# Reading a minibinder interface with pyridoxine 5'-phosphate synthase

The target is pyridoxine 5'-phosphate synthase from Bacteroidota, an enzyme of vitamin B6 biosynthesis, and the sequence here may be just one domain. The site consists of a β-strand, its flanking loops and a largely hydrophobic helical surface.

Target sequence: MVKHAADTGCDRIELYTESYARNFHINKEMAIEDYVKAAEEANKLGLEINAGHDLNLDNLNYFQKNIINLKEVSIGHALICDALYYGLENTIQAYLRQLRNY

Starting minibinder, 92 residues: GIHIDAELRIDLERRTLKVIFSKLAELAEDEAVMRRLYRQIKGRFPDDELAEAYESDLLIGARLFIDFDRQGRAVEIELVTADGRRLRRRAQ

All structures and outcomes here are computed rather than measured, with each change judged by how a structure prediction model rates the interface. Each candidate makes two substitutions in the running best binder, and they carry forward only if the prediction improves.

## The first helix and the sheet

Candidate 1 changes arginine 15 to asparagine and isoleucine 41 to phenylalanine, and the predicted effect is negative. Position 15 loses its contact with target Tyr102. Phe41 leans on target Leu88 where isoleucine met Glu89, and binder Arg44 stops packing against that glutamate. Either substitution could be responsible.

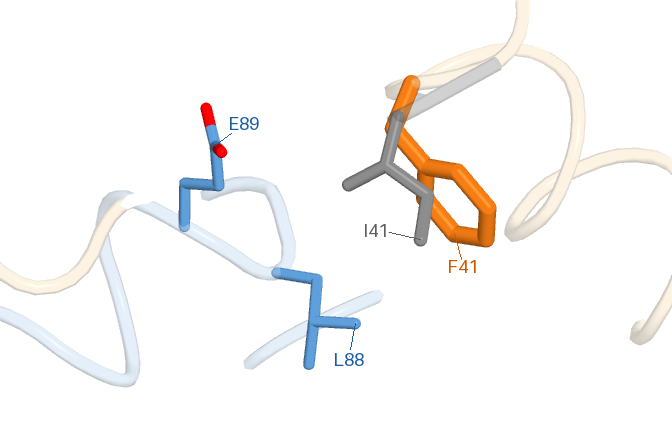
Isoleucine 41 to phenylalanine beside target Leu88 and Glu89, with the old side chain gray, the new one orange and target residues blue. These views use one predicted model apiece and draw its polar contacts as dashes; a bond that most other predictions lack is treated as absent in the text.

Candidate 2, arginine 9 to glutamate with phenylalanine 68 to leucine, brings a large predicted loss. Binder Arg9 lies against target Glu72, so glutamate puts like charges together. Leu68 keeps target Ile92 but no longer reaches Leu88. Repulsion and thinner hydrophobic packing may both contribute.

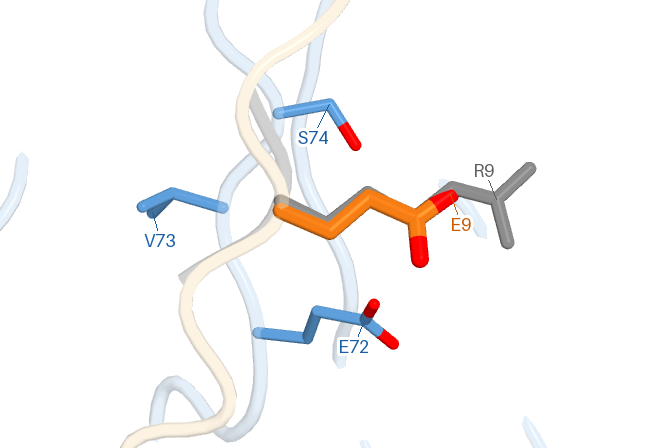
Arginine 9 to glutamate, near target Glu72, Val73 and Ser74.

With serine 22 to proline and methionine 34 to valine in candidate 3, the modelled interface improves. Neither position holds a steady target contact before or after, and binder Gln40 loses a hydrogen bond to the backbone of target Ala83. The contacts don't explain the gain, though proline might stiffen its loop. This becomes the running best.

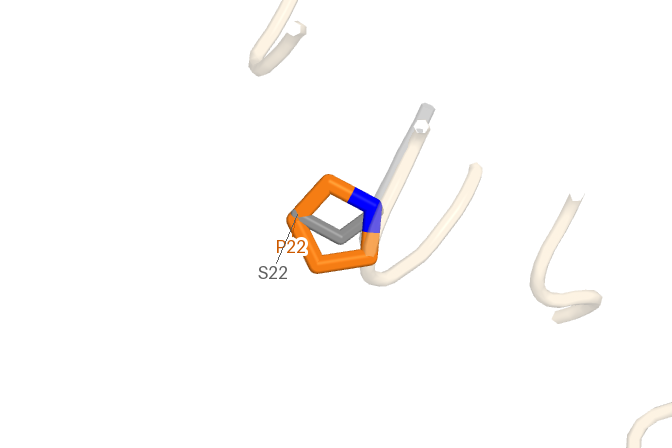
Serine 22 to proline, with no target residue near enough to draw.

Candidate 4 takes leucine 37 to isoleucine and glutamine 40 to alanine, leaving the prediction about level. Position 37 trades packing against target Ala83 for a graze of Leu88. Ala40 gives up contact with target Gly87 and a hydrogen bond to the Leu88 backbone, so these contacts from the first helix appear dispensable.

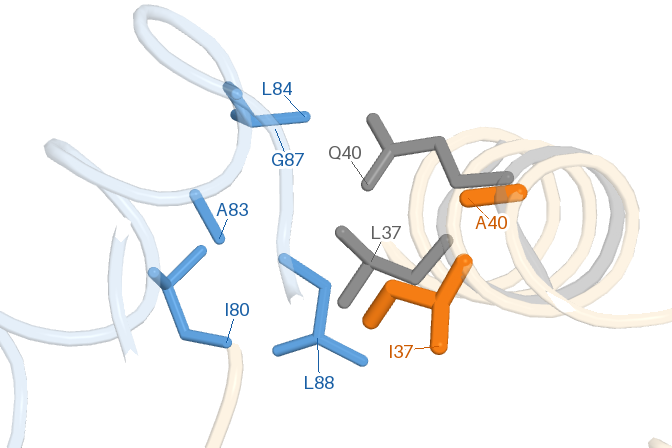
Leucine 37 to isoleucine and glutamine 40 to alanine, near target Ala83, Gly87 and Leu88.

## The paired strand and nearby loops

In candidate 5, isoleucine 10 to glutamate and valine 19 to leucine, the modelled interface deteriorates sharply. Binder Ile10 pairs its backbone with target Val73 and rests against Val73 and Leu99, while binder Val19 meets target Leu79. The variant cannot be placed reliably, but a charge in this nonpolar patch is a plausible cause.

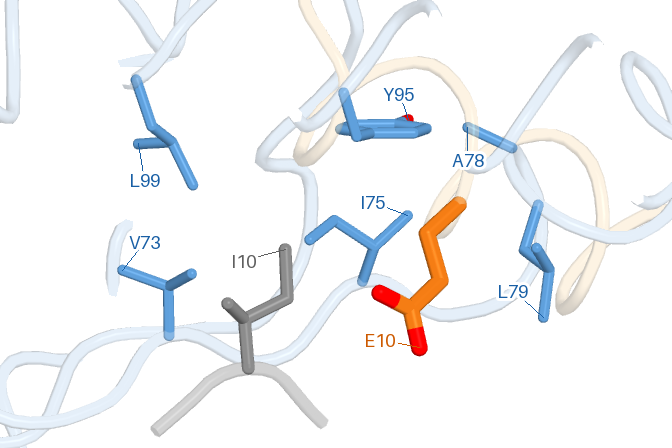
Isoleucine 10 to glutamate, overlaid on the earlier pose, with target Val73, Tyr95 and Leu99.

Candidate 6 combines aspartate 11 to asparagine with alanine 74 to proline, and the predicted effect is neutral. Asn11 removes a like charge near target Glu72. Binder Pro74, lacking a backbone NH, packs against target Glu89 where alanine made a hydrogen bond. The effects may cancel, or both may be small.

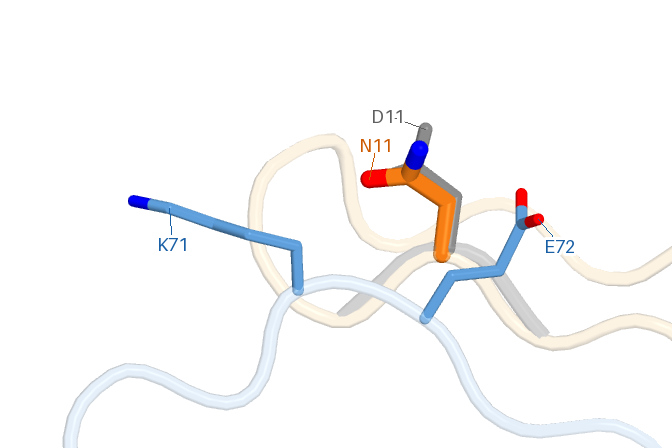
Aspartate 11 to asparagine, beside target Lys71 and Glu72.

Isoleucine 2 to asparagine and glycine 72 to histidine give candidate 7 a strongly negative predicted effect. Position 2 loses a faint contact with target His77. Binder His72 packs against target Ile92 and Gln93 and hydrogen-bonds to the latter, but binder Gln71 loses its backbone bond to that same glutamine. The loop may need glycine's small size or flexibility more than extra contacts.

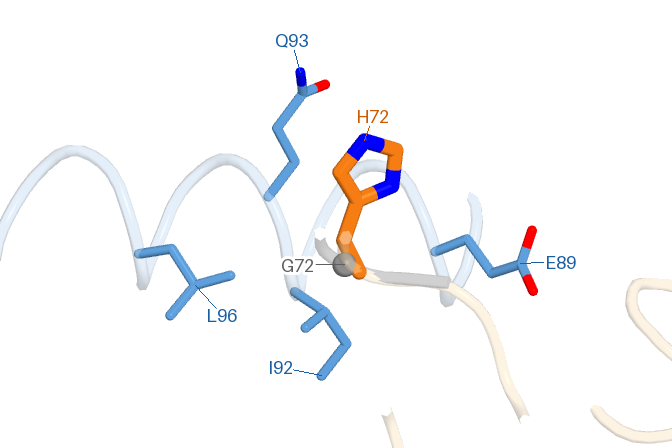
Glycine 72 to histidine, among target Glu89, Ile92, Gln93 and Leu96.

Candidate 8, isoleucine 10 to valine and arginine 14 to proline, is a predicted loss. Val10 still reaches target Leu99 but loses both packing and backbone pairing with target Val73, although binder Arg9 gains a salt bridge to target Glu72. Position 14 has no lasting contact either way. Weaker strand pairing or a loop strained by proline could explain the result.

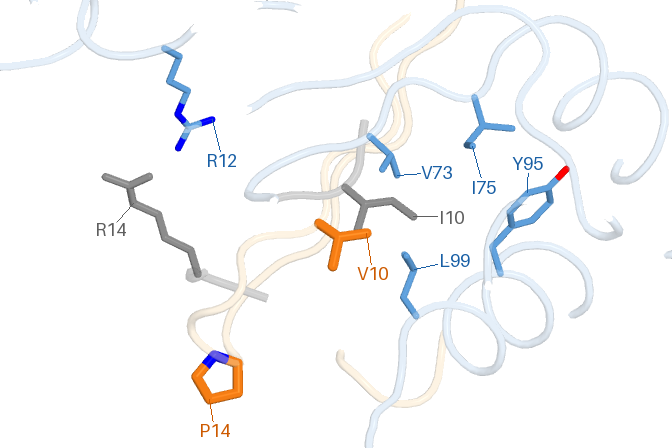
Isoleucine 10 to valine and arginine 14 to proline, with target Val73, Tyr95 and Leu99.

Candidate 9, isoleucine 4 to leucine and leucine 17 to alanine, is a predicted gain. Leu4 newly brushes target Ile80, and Ala17 exchanges packing against target Leu96 for a light touch on Ile92. Binder Leu12 picks up target Glu72 and binder Ile41 picks up target Leu88, while binder Ile10 loses target Leu99. The binder may be settling differently, and both substitutions join the running best.

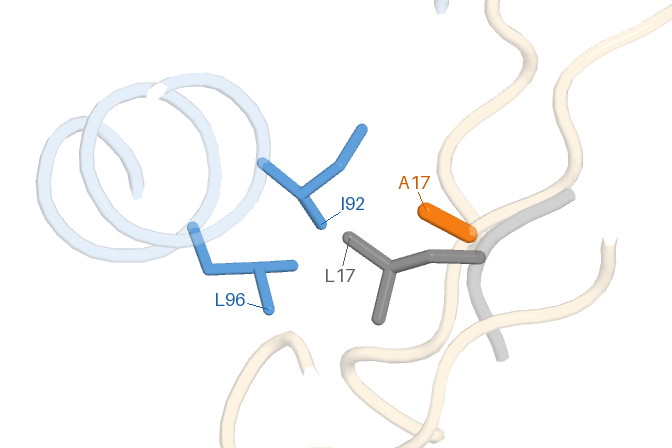
Leucine 17 to alanine, near target Ile92 and Leu96.

## The sheet face and its borders

The modelled interface deteriorates in candidate 10, which changes glutamate 7 to serine and phenylalanine 68 to methionine. Ser7 gives up target Ser74, and Met68 shifts from target Leu88 to Glu89 while keeping Ile92. Binder Ile10 and Val19 also lose target Tyr95 and Leu79, respectively. As in candidate 2, the aromatic ring may be missed, though neither candidate isolates it.

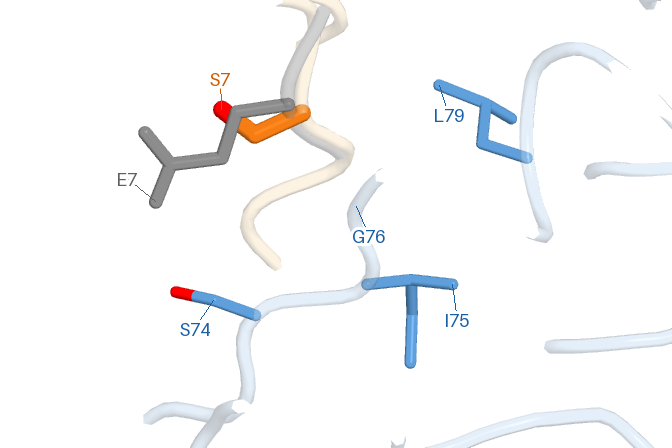
Glutamate 7 to serine, near target Ser74, Ile75, Gly76 and Leu79.

Candidate 11 changes isoleucine 41 to leucine and phenylalanine 65 to glutamate, for a large predicted loss. Position 41 lets go of target Leu88 and Glu89, and binder Ile10, Leu12 and Phe21 shed contacts too. Position 65 has no steady target contact in either form, so the glutamate may act by disturbing the binder's own fold.

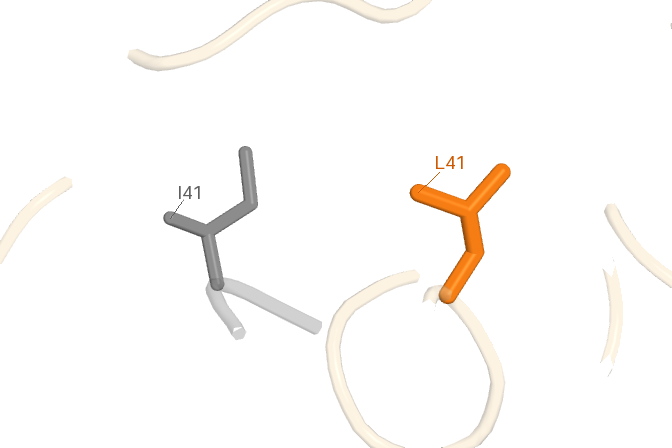
Isoleucine 41 to leucine, with the old binder overlaid on the new pose and no target residue near enough to draw.

For candidate 12, leucine 8 to glutamine and valine 33 to isoleucine, the predicted effect is strongly negative. Binder Leu8 pairs its backbone with target Ile75 and nestles among target Ile75, Leu79, Ile92 and Tyr95, while binder Val33 meets target Leu84. No trustworthy arrangement emerges for the variant. Glutamine may fit that pocket poorly, but the larger Ile33 cannot be ruled out.

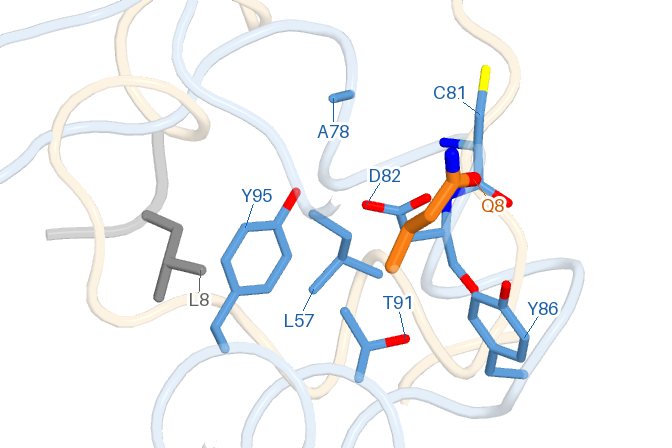
Leucine 8 to glutamine, overlaid on the earlier pose, with target Ala78, Asp82 and Tyr95.

Isoleucine 2 to valine and arginine 70 to lysine leave candidate 13 essentially unchanged in the prediction. Position 2 still makes no steady contact, and position 70 still only grazes target Leu96. That fits conservative substitutions in peripheral loops.

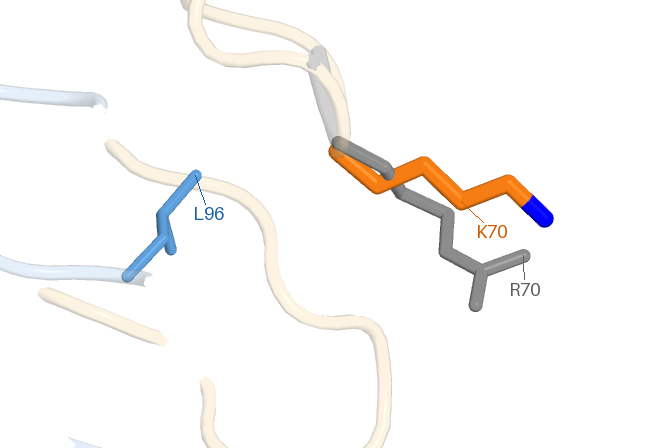
Arginine 70 to lysine, beside target Leu96.

Candidate 14 takes leucine 8 to methionine and aspartate 69 to glutamine, and the modelled interface deteriorates greatly. Its placement is too uncertain to read new contacts. Methionine is hydrophobic, but its longer, unbranched shape may not suit the pocket around target Ile75. Binder Asp69 only skims target Leu96, yet it could help shape its own loop.

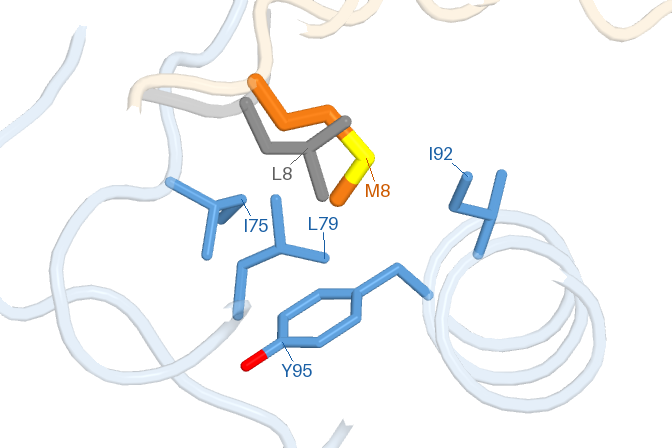
Leucine 8 to methionine, among target Ile75, Leu79, Ile92 and Tyr95.

Candidate 15 takes leucine 8 to asparagine and arginine 70 to isoleucine, and the modelled interface holds about steady. Asn8 loses target Ile92 and Tyr95, but keeps the strand pairing and its packing against target Ile75 and Leu79. It also adds hydrogen bonds to the backbone of target Ile75 and Gly76, which may compensate. Ile70 just brushes target Leu96, as arginine did. Asparagine branches at the same carbon as leucine, unlike glutamine or methionine, so shape may matter at position 8. The running best keeps leucine.

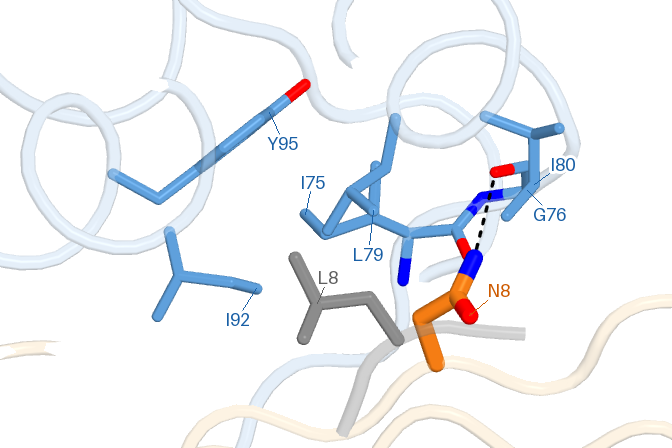
Leucine 8 to asparagine, near target Ile75, Gly76 and Leu79.

## Along the first strand and its ends

Isoleucine 10 to asparagine with arginine 15 to glutamate makes candidate 16 a large predicted loss. In the running best, Ile10 sits against target Val73 and Tyr95, and binder Arg15 against target Leu99. The variant has no dependable pose. Together with candidates 5 and 8, this suggests that position 10 needs both nonpolar character and enough bulk, although the charge reversal may contribute.

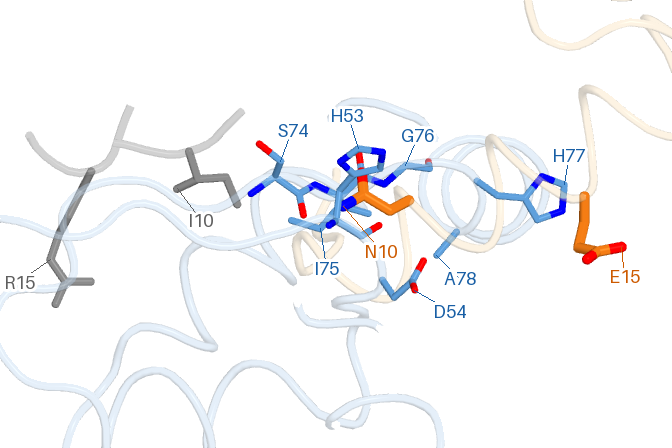
Isoleucine 10 to asparagine and arginine 15 to glutamate, overlaid on the earlier pose, with target His53, Ser74 and Ile75.

In candidate 17, alanine 6 to serine and tyrosine 54 to phenylalanine, the predicted effect is positive. Ser6 rests against target Ile80 just as alanine did, and position 54, in the second helix, has no steady target contact either way. The contacts offer no explanation. Both substitutions carry forward into the running best.

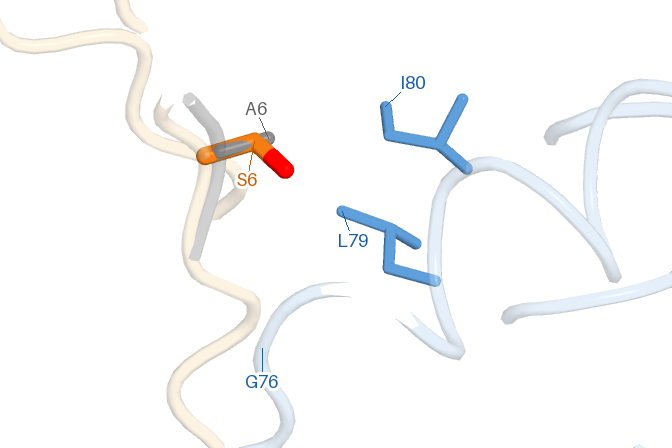
Alanine 6 to serine, near target Gly76, Leu79 and Ile80.

Candidate 18 changes isoleucine 2 to histidine and leucine 12 to aspartate, and the modelled interface deteriorates. Binder Ile2 by now touches target Ile80, a contact histidine loses. Binder Leu12 spans target Leu70, Lys71, Glu72, Val73 and Leu99. Of these, aspartate keeps only Lys71, including the backbone bond, and adds a salt bridge to target Arg100. That bridge apparently fails to repay the lost packing.

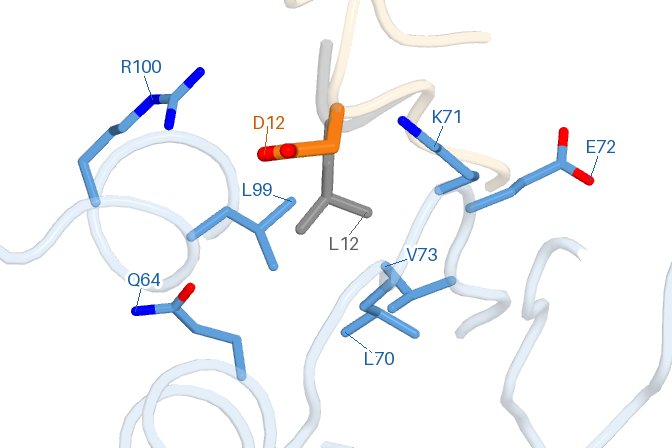
Leucine 12 to aspartate, among target Leu70, Lys71, Leu99 and Arg100.

Candidate 19, arginine 9 to tryptophan and isoleucine 41 to leucine, has a negative predicted effect. Trp9 covers target Ser74 as well as Glu72, but offers the glutamate no positive charge. Leu41 retains target Leu88 and Glu89 this time. Binder Glu7 loses its packing against target Ser74, perhaps crowded out by tryptophan, and binder Gln71 loses its backbone bond to target Gln93.

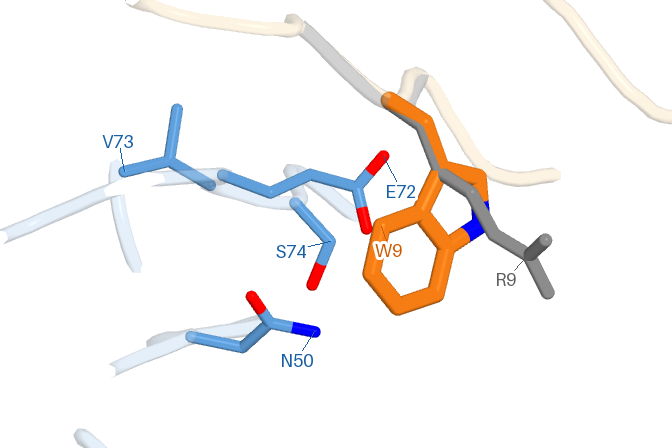
Arginine 9 to tryptophan, near target Asn50, Glu72, Val73 and Ser74.

## The interface as a whole

The overall best is candidate 17, a large predicted gain over the start. It carries Leu4, Ser6, Ala17, Pro22, Val34 and Phe54. These arrive in pairs, so none can take individual credit.

Final sequence: GIHLDSELRIDLERRTAKVIFPKLAELAEDEAVVRRLYRQIKGRFPDDELAEAFESDLLIGARLFIDFDRQGRAVEIELVTADGRRLRRRAQ

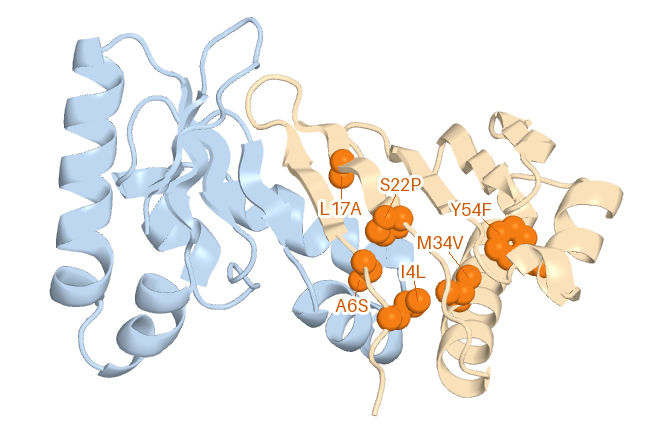
The final complex, with the target pale blue, the binder pale orange and side chains that differ from the start as orange spheres.

The predictions favor a binder that extends the target's sheet, with the backbones of binder positions 8, 10 and 12 bonded to target Ile75, Val73 and Lys71. Leucine suits position 8, where asparagine also appears tolerated, isoleucine suits 10, and leucine suits 12. Arginine is favored at 9, opposite target Glu72.

Over the target's helices, the favored arrangement keeps binder Ile41 and aromatic Phe68 against target Leu88, with binder Arg44 forming a salt bridge to target Glu89. Glycine stays at binder position 72, in a loop whose backbone bonds to target Glu89 and Gln93.

With the caution that every substitution has a partner, the predictions argue against longer side chains at binder position 8, smaller or polar ones at 10, negative charge at 9, 12 or 65, and bulk at 72. They generally favor preserving the strand pairing and its hydrophobic packing over trading either for a new salt bridge.